The target, a Gfo/Idh/MocA-like oxidoreductase N-terminal domain-containing protein from Salinicola: MGQPTIPPRGAAVIDFFRPLDALRRLTAGRPMGRRRSPRVVLCGCDARHYGWLRDLSATHEVIAMVTEAPWQHATRVENVRLYYPSEVFSLCRRFEVDYLVYATPAERDAIERAAPAGAVFAAHWCLGIKGLAAR

The starting design, a 69-residue minibinder: MLSKAEKDLLAFLRWIRELKREERKSERESGGKHVLYFDEPPAKRKFLRYFKKTYPEDEYEKAKKIVLS

This is the structural model for those sequences.
């Protein structure tokens, strides 16, 4: 069951980030009752966030990482694109992001300050990846 | 006192070094399975394109020599 009946951006995102394993996850051999993998934004791009890509790869879909550095913007790390904090609110809505995972309060602060006035993030803020075990 | 260009260059070099270190750590921790791969050439090209657009030619040429060394 993972076919999108809600068309917007989800289908395009899935194809963009998951070239080969999509069919395997949608059919058999996955835990029963699961739909699509929860979608994550990593709120930084240092070695810790990079290591989290590996830690989350089997259970989550990492949509983006975040950088304030112009020379990192739009670079790809493990086929994950780096965005500015100012782009994160839009990304969260466009891709129906489930979790915003940050390593430091400053990372979260940068994203919240750059969001449009009055913005409310539907995604859940997580400090580190331990909280993601609850999904 | 480091110039803005020098700070950017050092930050880029540190980032590359730290990601490569994490790549090796990830491989050890996963027993060689599910290895992270950091593709350096595109990142270097992007960084140098930024430098060429942002800083004087002499700063760009120095950075290019270091990054591509």
């Amino acid at each position: 069951m993972g076919q999108p009946t809600i068309p917007p951006r989800g289908a395009a995102v899935i194809d963009f980030f998951r070239p080969l394993d999509a069919l395997r996850r949608l059919t058999a051999g996955r835990p029963m009752g699961r739909r699509r993998s929860p979608r994550v934004v990593l709120c930084g791009c240092d070695a810790r966030h990079y290591g989290w890509l590996r830690d989350l790869s089997a259970t989550h879909e990492v949509i983006a990482m975040v950088t304030e550095a112009p020379w990192q913007h739009a670079t790809r790390v493990e086929n994950v694109r780096l965005y500015y904090p100012s782009e994160v609110f839009s990304l969260c809505r466009r891709f129906e992001v489930d979790y915003l995972v940050y390593a430091t309060p400053a990372e979260r602060d940068a994203i919240e300050r750059a969001a449009p006035a009055g913005a409310v993030f539907a995604a859940h803020w997580c400090l580190g990846i331990k909280g993601l075990a609850a999904r | 006192m480091l110039s803005k260009a020098e700070k950017d260059l050092l930050a880029f070099l540190r980032w590359i070094r730290e990601l490569k270190r994490e790549e090796r750590k990830s491989e050890r921790e996963s027993g060689g399975k599910h290895v992270l791969y950091f593709d350096e050439p595109p990142a270097k090209r992007k960084f140098l394109r930024y430098f060429k657009k942002t800083y004087p030619e002499d700063e760009y040429e120095k950075a290019k020599k270091i990054v591509l060394s």

The site on the target included helical residues Tyr50, Arg54, Pro70 and Trp71, strand residues Thr75 and Val77, and loop residue Glu78. The binder faced it with its first two helices and the loop between them. Below, target residues are always marked as such, and all others are the binder's. Structures and effects on binding all came from prediction, so they are informed guesses, not measurements.

The starting design was the first incumbent. Against it came glutamine in place of Glu18, phenylalanine in place of Leu36 and leucine in place of Glu57. Glu18 had grazed target Ala47, loop residue Leu36 had rested on target Tyr50, Arg54 and Glu78, and Glu57 had no lasting contact. Here is what the edits did: they lowered predicted affinity. Phe36 traded target Arg54 for Val77, while Gln18 made only light contacts and Leu57 none. No single edit could be blamed.

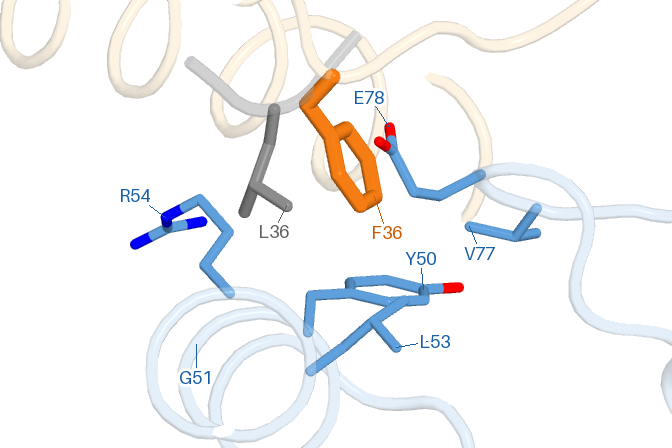
Phenylalanine in place of Leu36 near target Tyr50, Val77 and Glu78, with the old side chain gray, the new one orange and target residues blue. The close-ups each come from a single predicted structure, whose polar contacts are dashed; only those that persist from model to model count as bonds in the text.

The next variant had methionine in place of Ala11, arginine in place of Glu29 and methionine in place of Tyr50. Ala11 had touched target Trp71, Glu29 had formed a salt bridge with target Arg54, and Tyr50 had covered target Pro70 and Trp71. The prediction classed it as affinity-reducing. Arg29 paired with target Asp55 but sat near the positive target Arg54, and Met50 missed target Pro70. Repulsion and poorer packing were both plausible costs.

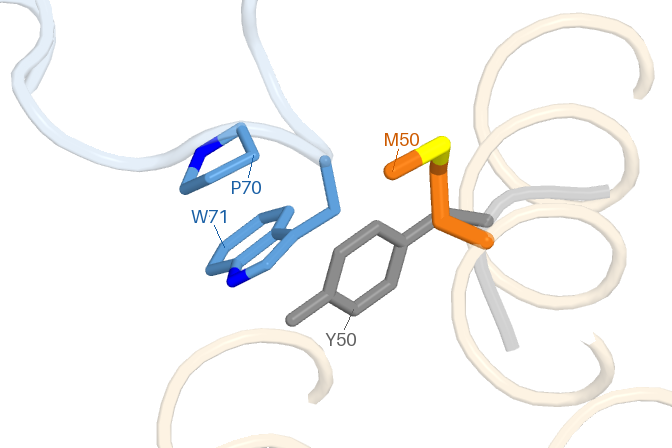
Methionine in place of Tyr50, with target Pro70 and Trp71.

Valine in place of Leu36 came with glutamine in place of Tyr50, altering the contacts around target Tyr50 and Trp71 respectively. Think of this pair as a large downgrade to predicted binding. Both residues kept their partners, although Ala11 left target Trp71. A shorter side chain and a polar amide may have buried those surfaces less well.

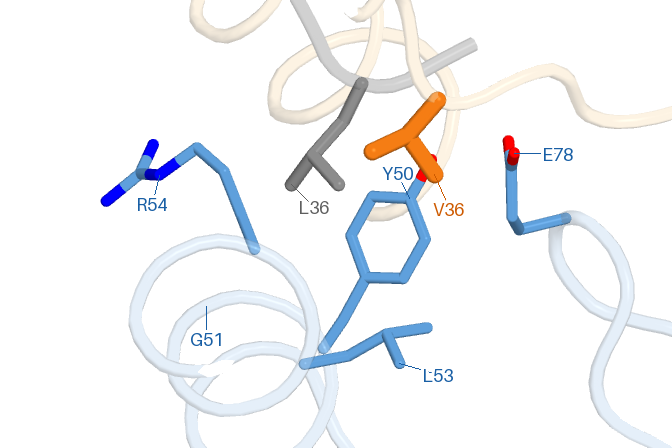
Valine in place of Leu36, with target Tyr50, Arg54 and Glu78.

Phenylalanine in place of Leu36 returned, with glutamate in place of Tyr37 and leucine in place of Ala43. Leu36 had lain against target Tyr50, Arg54 and Glu78, Tyr37's backbone had hydrogen-bonded to target Glu78, and Ala43 had just reached target Thr75. The result was a better predicted binder and a new incumbent carrying all three edits. Phe36 met target Tyr50, Val77 and Glu78, Glu37 added a bond between its backbone and that of target Glu78, and Leu43 settled on target Thr75. Trp15 now hydrogen-bonded to target Tyr50, and Glu22 paired with target Arg54. Those last two changes had also accompanied Phe36 in the first variant, so the other edits probably mattered.

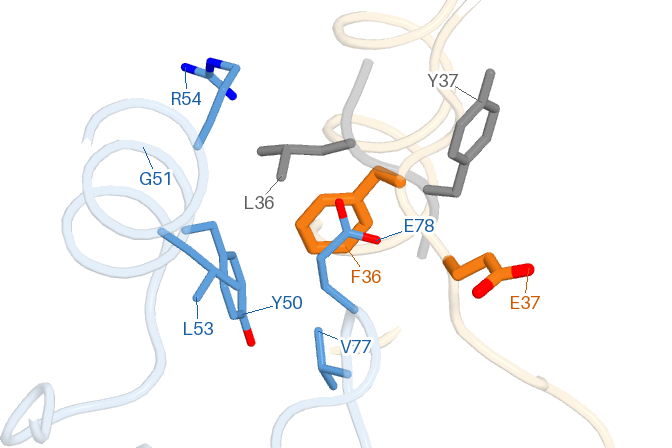
Phenylalanine in place of Leu36 and glutamate in place of Tyr37, with target Tyr50, Val77 and Glu78.

Next came leucine in place of Glu18 and lysine in place of Glu22. Glu18 had lain along target Asp46, Ala47 and Tyr50, bonding to the backbone of target Ala47, while Glu22 had touched target Tyr50 and paired with target Arg54. These edits weakened predicted binding. The packing survived, but both polar interactions vanished. Although Glu29 picked up target Arg54, a lysine near that arginine was probably unwelcome.

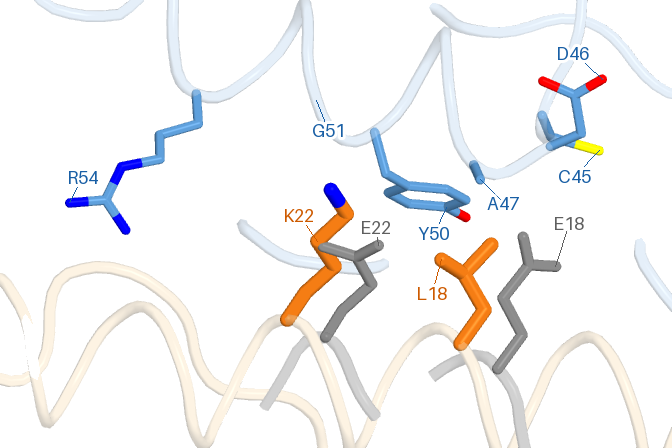
Leucine in place of Glu18 and lysine in place of Glu22, with target Ala47, Tyr50 and Arg54.

Valine in place of Ala11, beside target Trp71, was combined with leucine in place of Glu22, the partner of target Arg54. The predicted effect on binding was strongly detrimental. Both still packed, but leucine could not form the salt bridge, and Glu37 lost its bond to the target backbone. The missing charge was a likely cause, though branched valine also suits a helix less well than alanine.

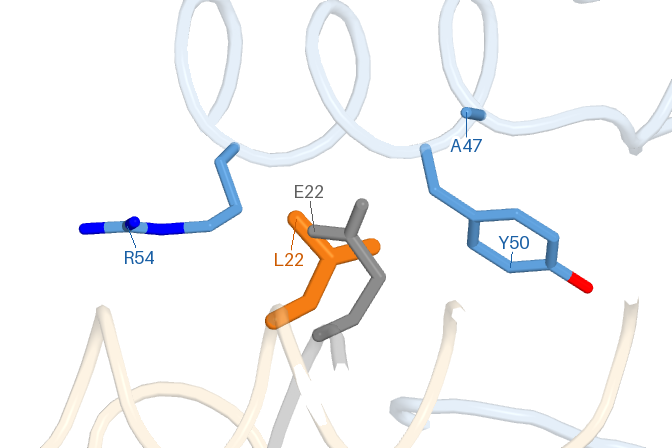
Leucine in place of Glu22, with target Tyr50 and Arg54.

Glutamate in place of Arg21 and alanine in place of Pro42 changed two helical residues with no persistent target contact. These edits raised predicted affinity, and both passed into the new incumbent. Neither new residue touched the target, but Glu29 regained its salt bridge to target Arg54 and Phe38 settled on target Val77. The benefit was presumably indirect, perhaps through charge balance or the shape of the second helix.

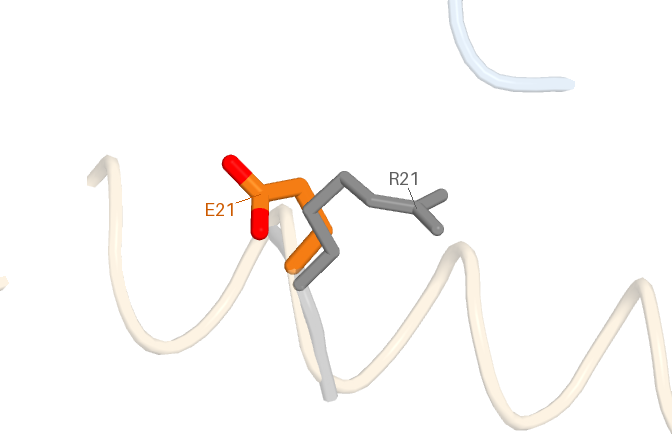
Glutamate in place of Arg21, with no target residue near enough to draw.

Another variant had valine in place of Glu18, which now only skimmed target Asp46, Ala47 and Tyr50, and methionine in place of Tyr50, which covered target Pro70 and Trp71. Its predicted class was affinity-reducing. Val18 packed against target Ala47 and Tyr50, but Met50 again missed target Pro70. A flexible chain may have replaced the flat ring poorly.

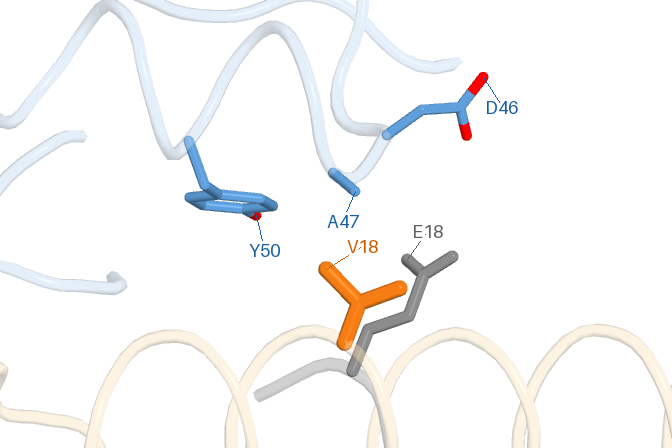
Valine in place of Glu18, with target Asp46, Ala47 and Tyr50.

Phenylalanine in place of Trp15 accompanied leucine in place of Glu22. Trp15 had bonded to target Tyr50 and leaned on target Trp71 and Gln72, while Glu22 had paired with target Arg54. This amounted to a steep downgrade in modelled binding. Phe15 touched the same residues but lacked the indole NH for a hydrogen bond, and the salt bridge was gone again. Hydrophobic contact apparently could not replace the polar links.

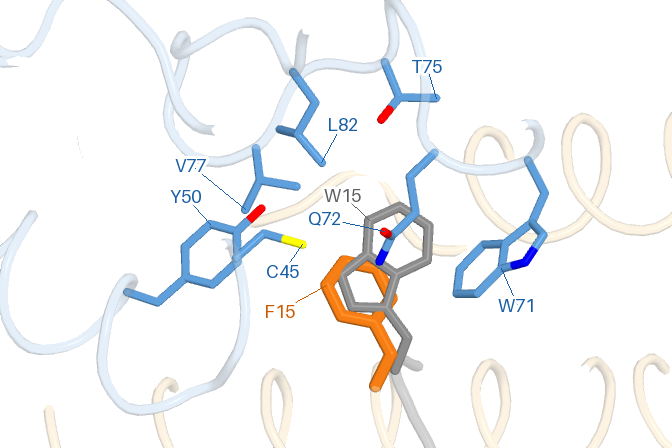
Phenylalanine in place of Trp15, with target Tyr50, Trp71 and Gln72.

Then came asparagine in place of Trp15, tyrosine in place of Glu29 and histidine in place of Phe36. The old residues had engaged, respectively, target Tyr50, Trp71 and Gln72; target Arg54; and target Tyr50, Val77 and Glu78. The prediction was a much worse binder. Asn15 barely reached the target, Tyr29 held nothing, and His36 missed target Val77. Losing two large hydrophobic side chains probably hollowed out the interface.

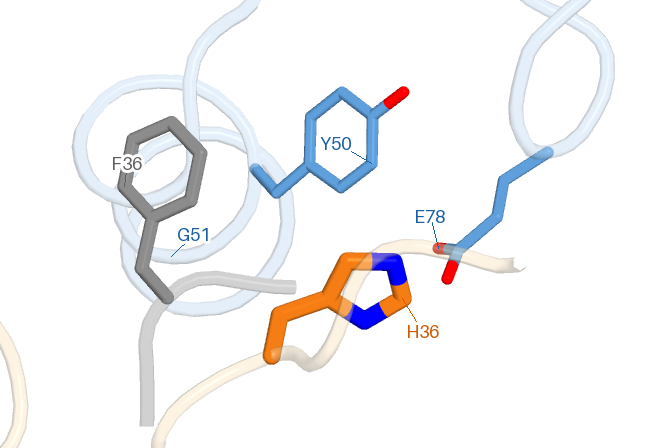
Histidine in place of Phe36 near target Tyr50 and Glu78, with the old binder overlaid on the new pose.

Glutamine in place of Glu29, a partner of target Arg54, came with tyrosine in place of Phe38, which lay on target Val77. The pair left predicted binding about unchanged. Gln29 hydrogen-bonded to the same arginine, and Tyr38 only brushed target Arg76. Neither the second salt bridge nor Phe38's packing seemed essential.

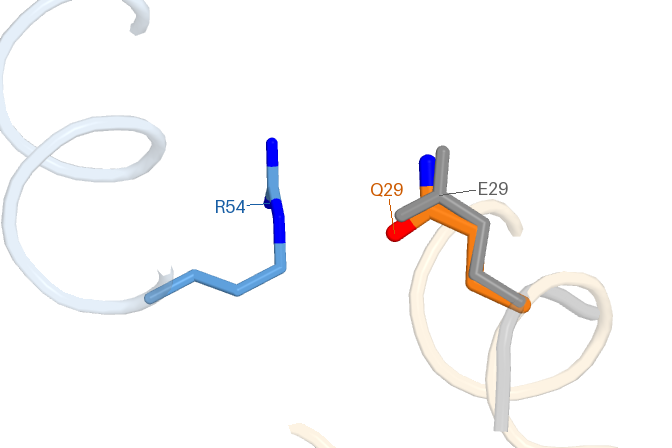
Glutamine in place of Glu29, with target Arg54.

Tyrosine in place of Phe38 recurred with glutamate in place of Phe36 and arginine in place of Glu37, along the loop facing target Tyr50, Val77 and Glu78. The expected effect on binding was severely detrimental. Arg37 kept the bond to the target backbone, but Glu36 lost all steady contact. With Tyr38 tolerated earlier, the main suspect was a carboxylate put against hydrophobic surface and acidic target Glu78.

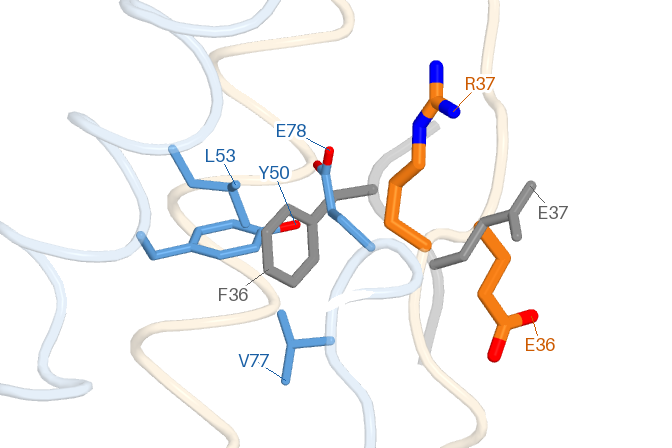
Glutamate in place of Phe36 and arginine in place of Glu37, with target Tyr50, Val77 and Glu78.

The first helix next received leucine in place of Phe12, isoleucine in place of Glu18 and methionine in place of Glu29. These had touched target Trp71, skimmed the area of target Ala47, and paired with target Arg54, respectively. Together the edits sharply lowered predicted affinity. Leu12 stayed on target Trp71 and Ile18 met target Tyr50, but Met29 held nothing and Trp15 lost its hydrogen bond. The helix may have seated differently.

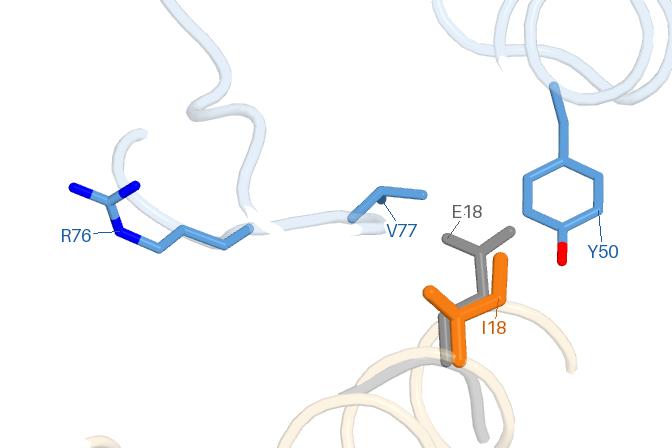
Isoleucine in place of Glu18 near target Tyr50, Arg76 and Val77, with the old binder overlaid on the new pose.

Leucine in place of Ala11, next to target Trp71, was paired with tyrosine in place of Glu37, whose backbone held target Glu78. This variant was classed as affinity-neutral in the prediction, and the incumbent stayed. Both positions kept their contacts. Position 37 evidently worked through its main chain, which hinted that Leu43 had mattered in the earlier gain.

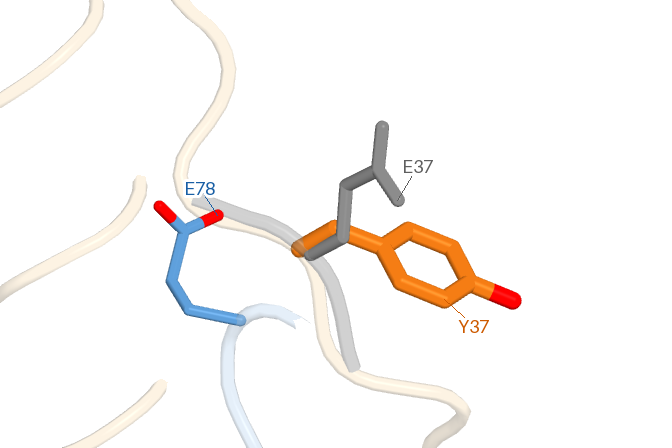
Tyrosine in place of Glu37, with target Glu78.

Aspartate in place of Glu18, phenylalanine in place of Leu43 and isoleucine in place of Phe47 altered residues that had grazed target Ala47, rested on target Thr75 and touched target Trp71, respectively. Think of these as roughly neutral edits for predicted binding. Asp18 packed on target Ala47, Ile47 kept target Trp71, and Phe43 extended to target Val77 as Phe38 left it. Hydrophobic character may have counted more than exact shape at 43 and 47.

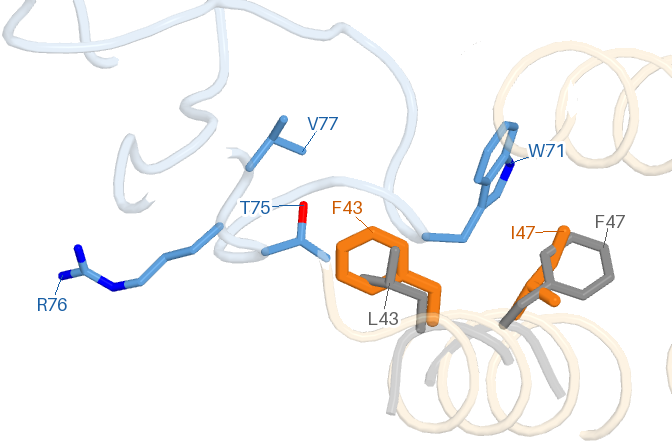
Phenylalanine in place of Leu43 and isoleucine in place of Phe47, with target Trp71, Thr75 and Val77.

Glutamine in place of Glu29, which paired with target Arg54, returned with glycine in place of Phe36, which covered target Tyr50, Val77 and Glu78. The outcome was a far worse predicted binder. Neither new residue held the target, and neighboring loop contacts fell away. Since Gln29 had been tolerated before, the missing ring and a more flexible loop were the likely causes.

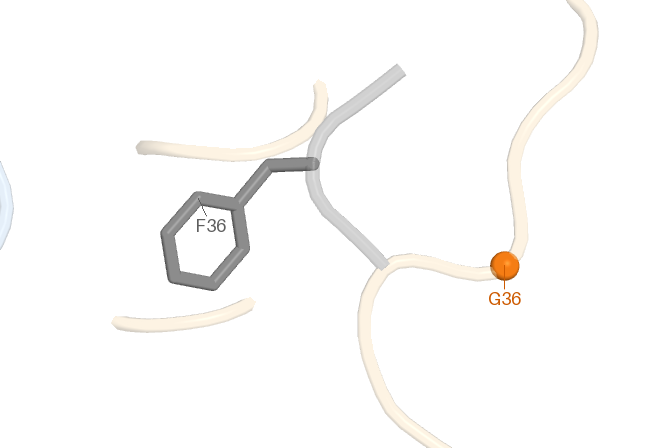
Glycine in place of Phe36, with the old binder overlaid on the new pose and no target residue near enough to draw.

A further variant had glycine in place of Asp8, aspartate in place of Glu22 and phenylalanine in place of Tyr50. Asp8 had grazed target Trp71, Glu22 had engaged target Tyr50 and Arg54, and Tyr50 had covered target Pro70 and Trp71. The edits weakened modelled binding. All three positions kept their contacts and only Phe38 left target Val77, so the contacts explained little. Glycine may have loosened the helix.

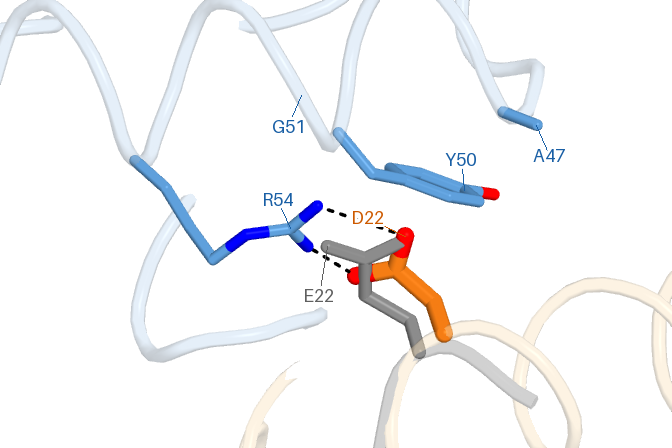
Aspartate in place of Glu22, with target Tyr50 and Arg54.

Arginine in place of Lys25 came with arginine in place of Lys33 and glutamine in place of Glu37. Lys25 had sat near the like-charged target Arg54, Lys33 had no steady partner, and Glu37's backbone had held target Glu78. The predicted effect on binding was about neutral. Neither arginine engaged the target, and Gln37 kept the backbone bonds, again suggesting that this side chain mattered little.

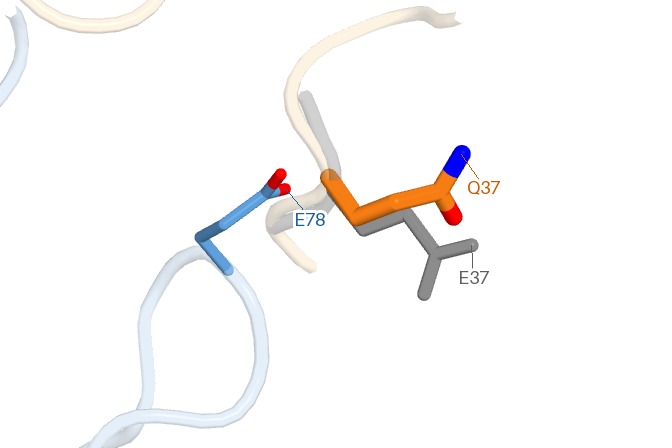
Glutamine in place of Glu37, with target Glu78.

The best design overall was the incumbent carrying Glu21, Phe36, Glu37, Ala42 and Leu43. It was predicted to bind far better than the start, with a confidently modelled interface.

Its sequence: MLSKAEKDLLAFLRWIRELKEEERKSERESGGKHVFEFDEPALKRKFLRYFKKTYPEDEYEKAKKIVLS

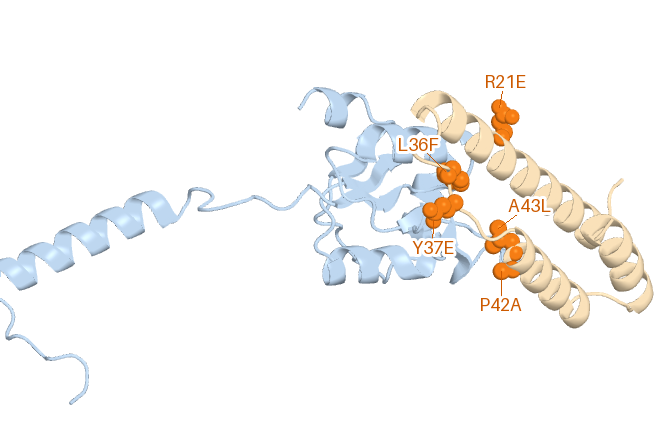
The final complex, with the target pale blue, the binder pale orange and side chains that differ from the start as orange spheres.

Edits always came in groups, so the lessons for single positions remained inferences. The predictions favored hydrophobic cover for target Trp71, supplied by Ala11, Phe12, Trp15, Phe47 and Tyr50, with leucine tolerated at 11 and isoleucine at 47. They favored tryptophan at 15, able both to pack and to bond to target Tyr50, and tyrosine at 50, over target Pro70. Around target Tyr50 and Val77, the preferred design used Leu19 and a large hydrophobic ring at 36, with leucine or phenylalanine at 43 against target Thr75.

For target Arg54, the predictions favored glutamate at 22 and a hydrogen-bond acceptor, glutamate or glutamine, at 29. Position 37 held target Glu78 through its backbone and accepted varied side chains. The features to avoid, by the same predictions, were small or polar residues at 36, replacements for Trp15 or the binder's Tyr50, hydrophobic residues at 18, and positive or greasy side chains at 22 and 29.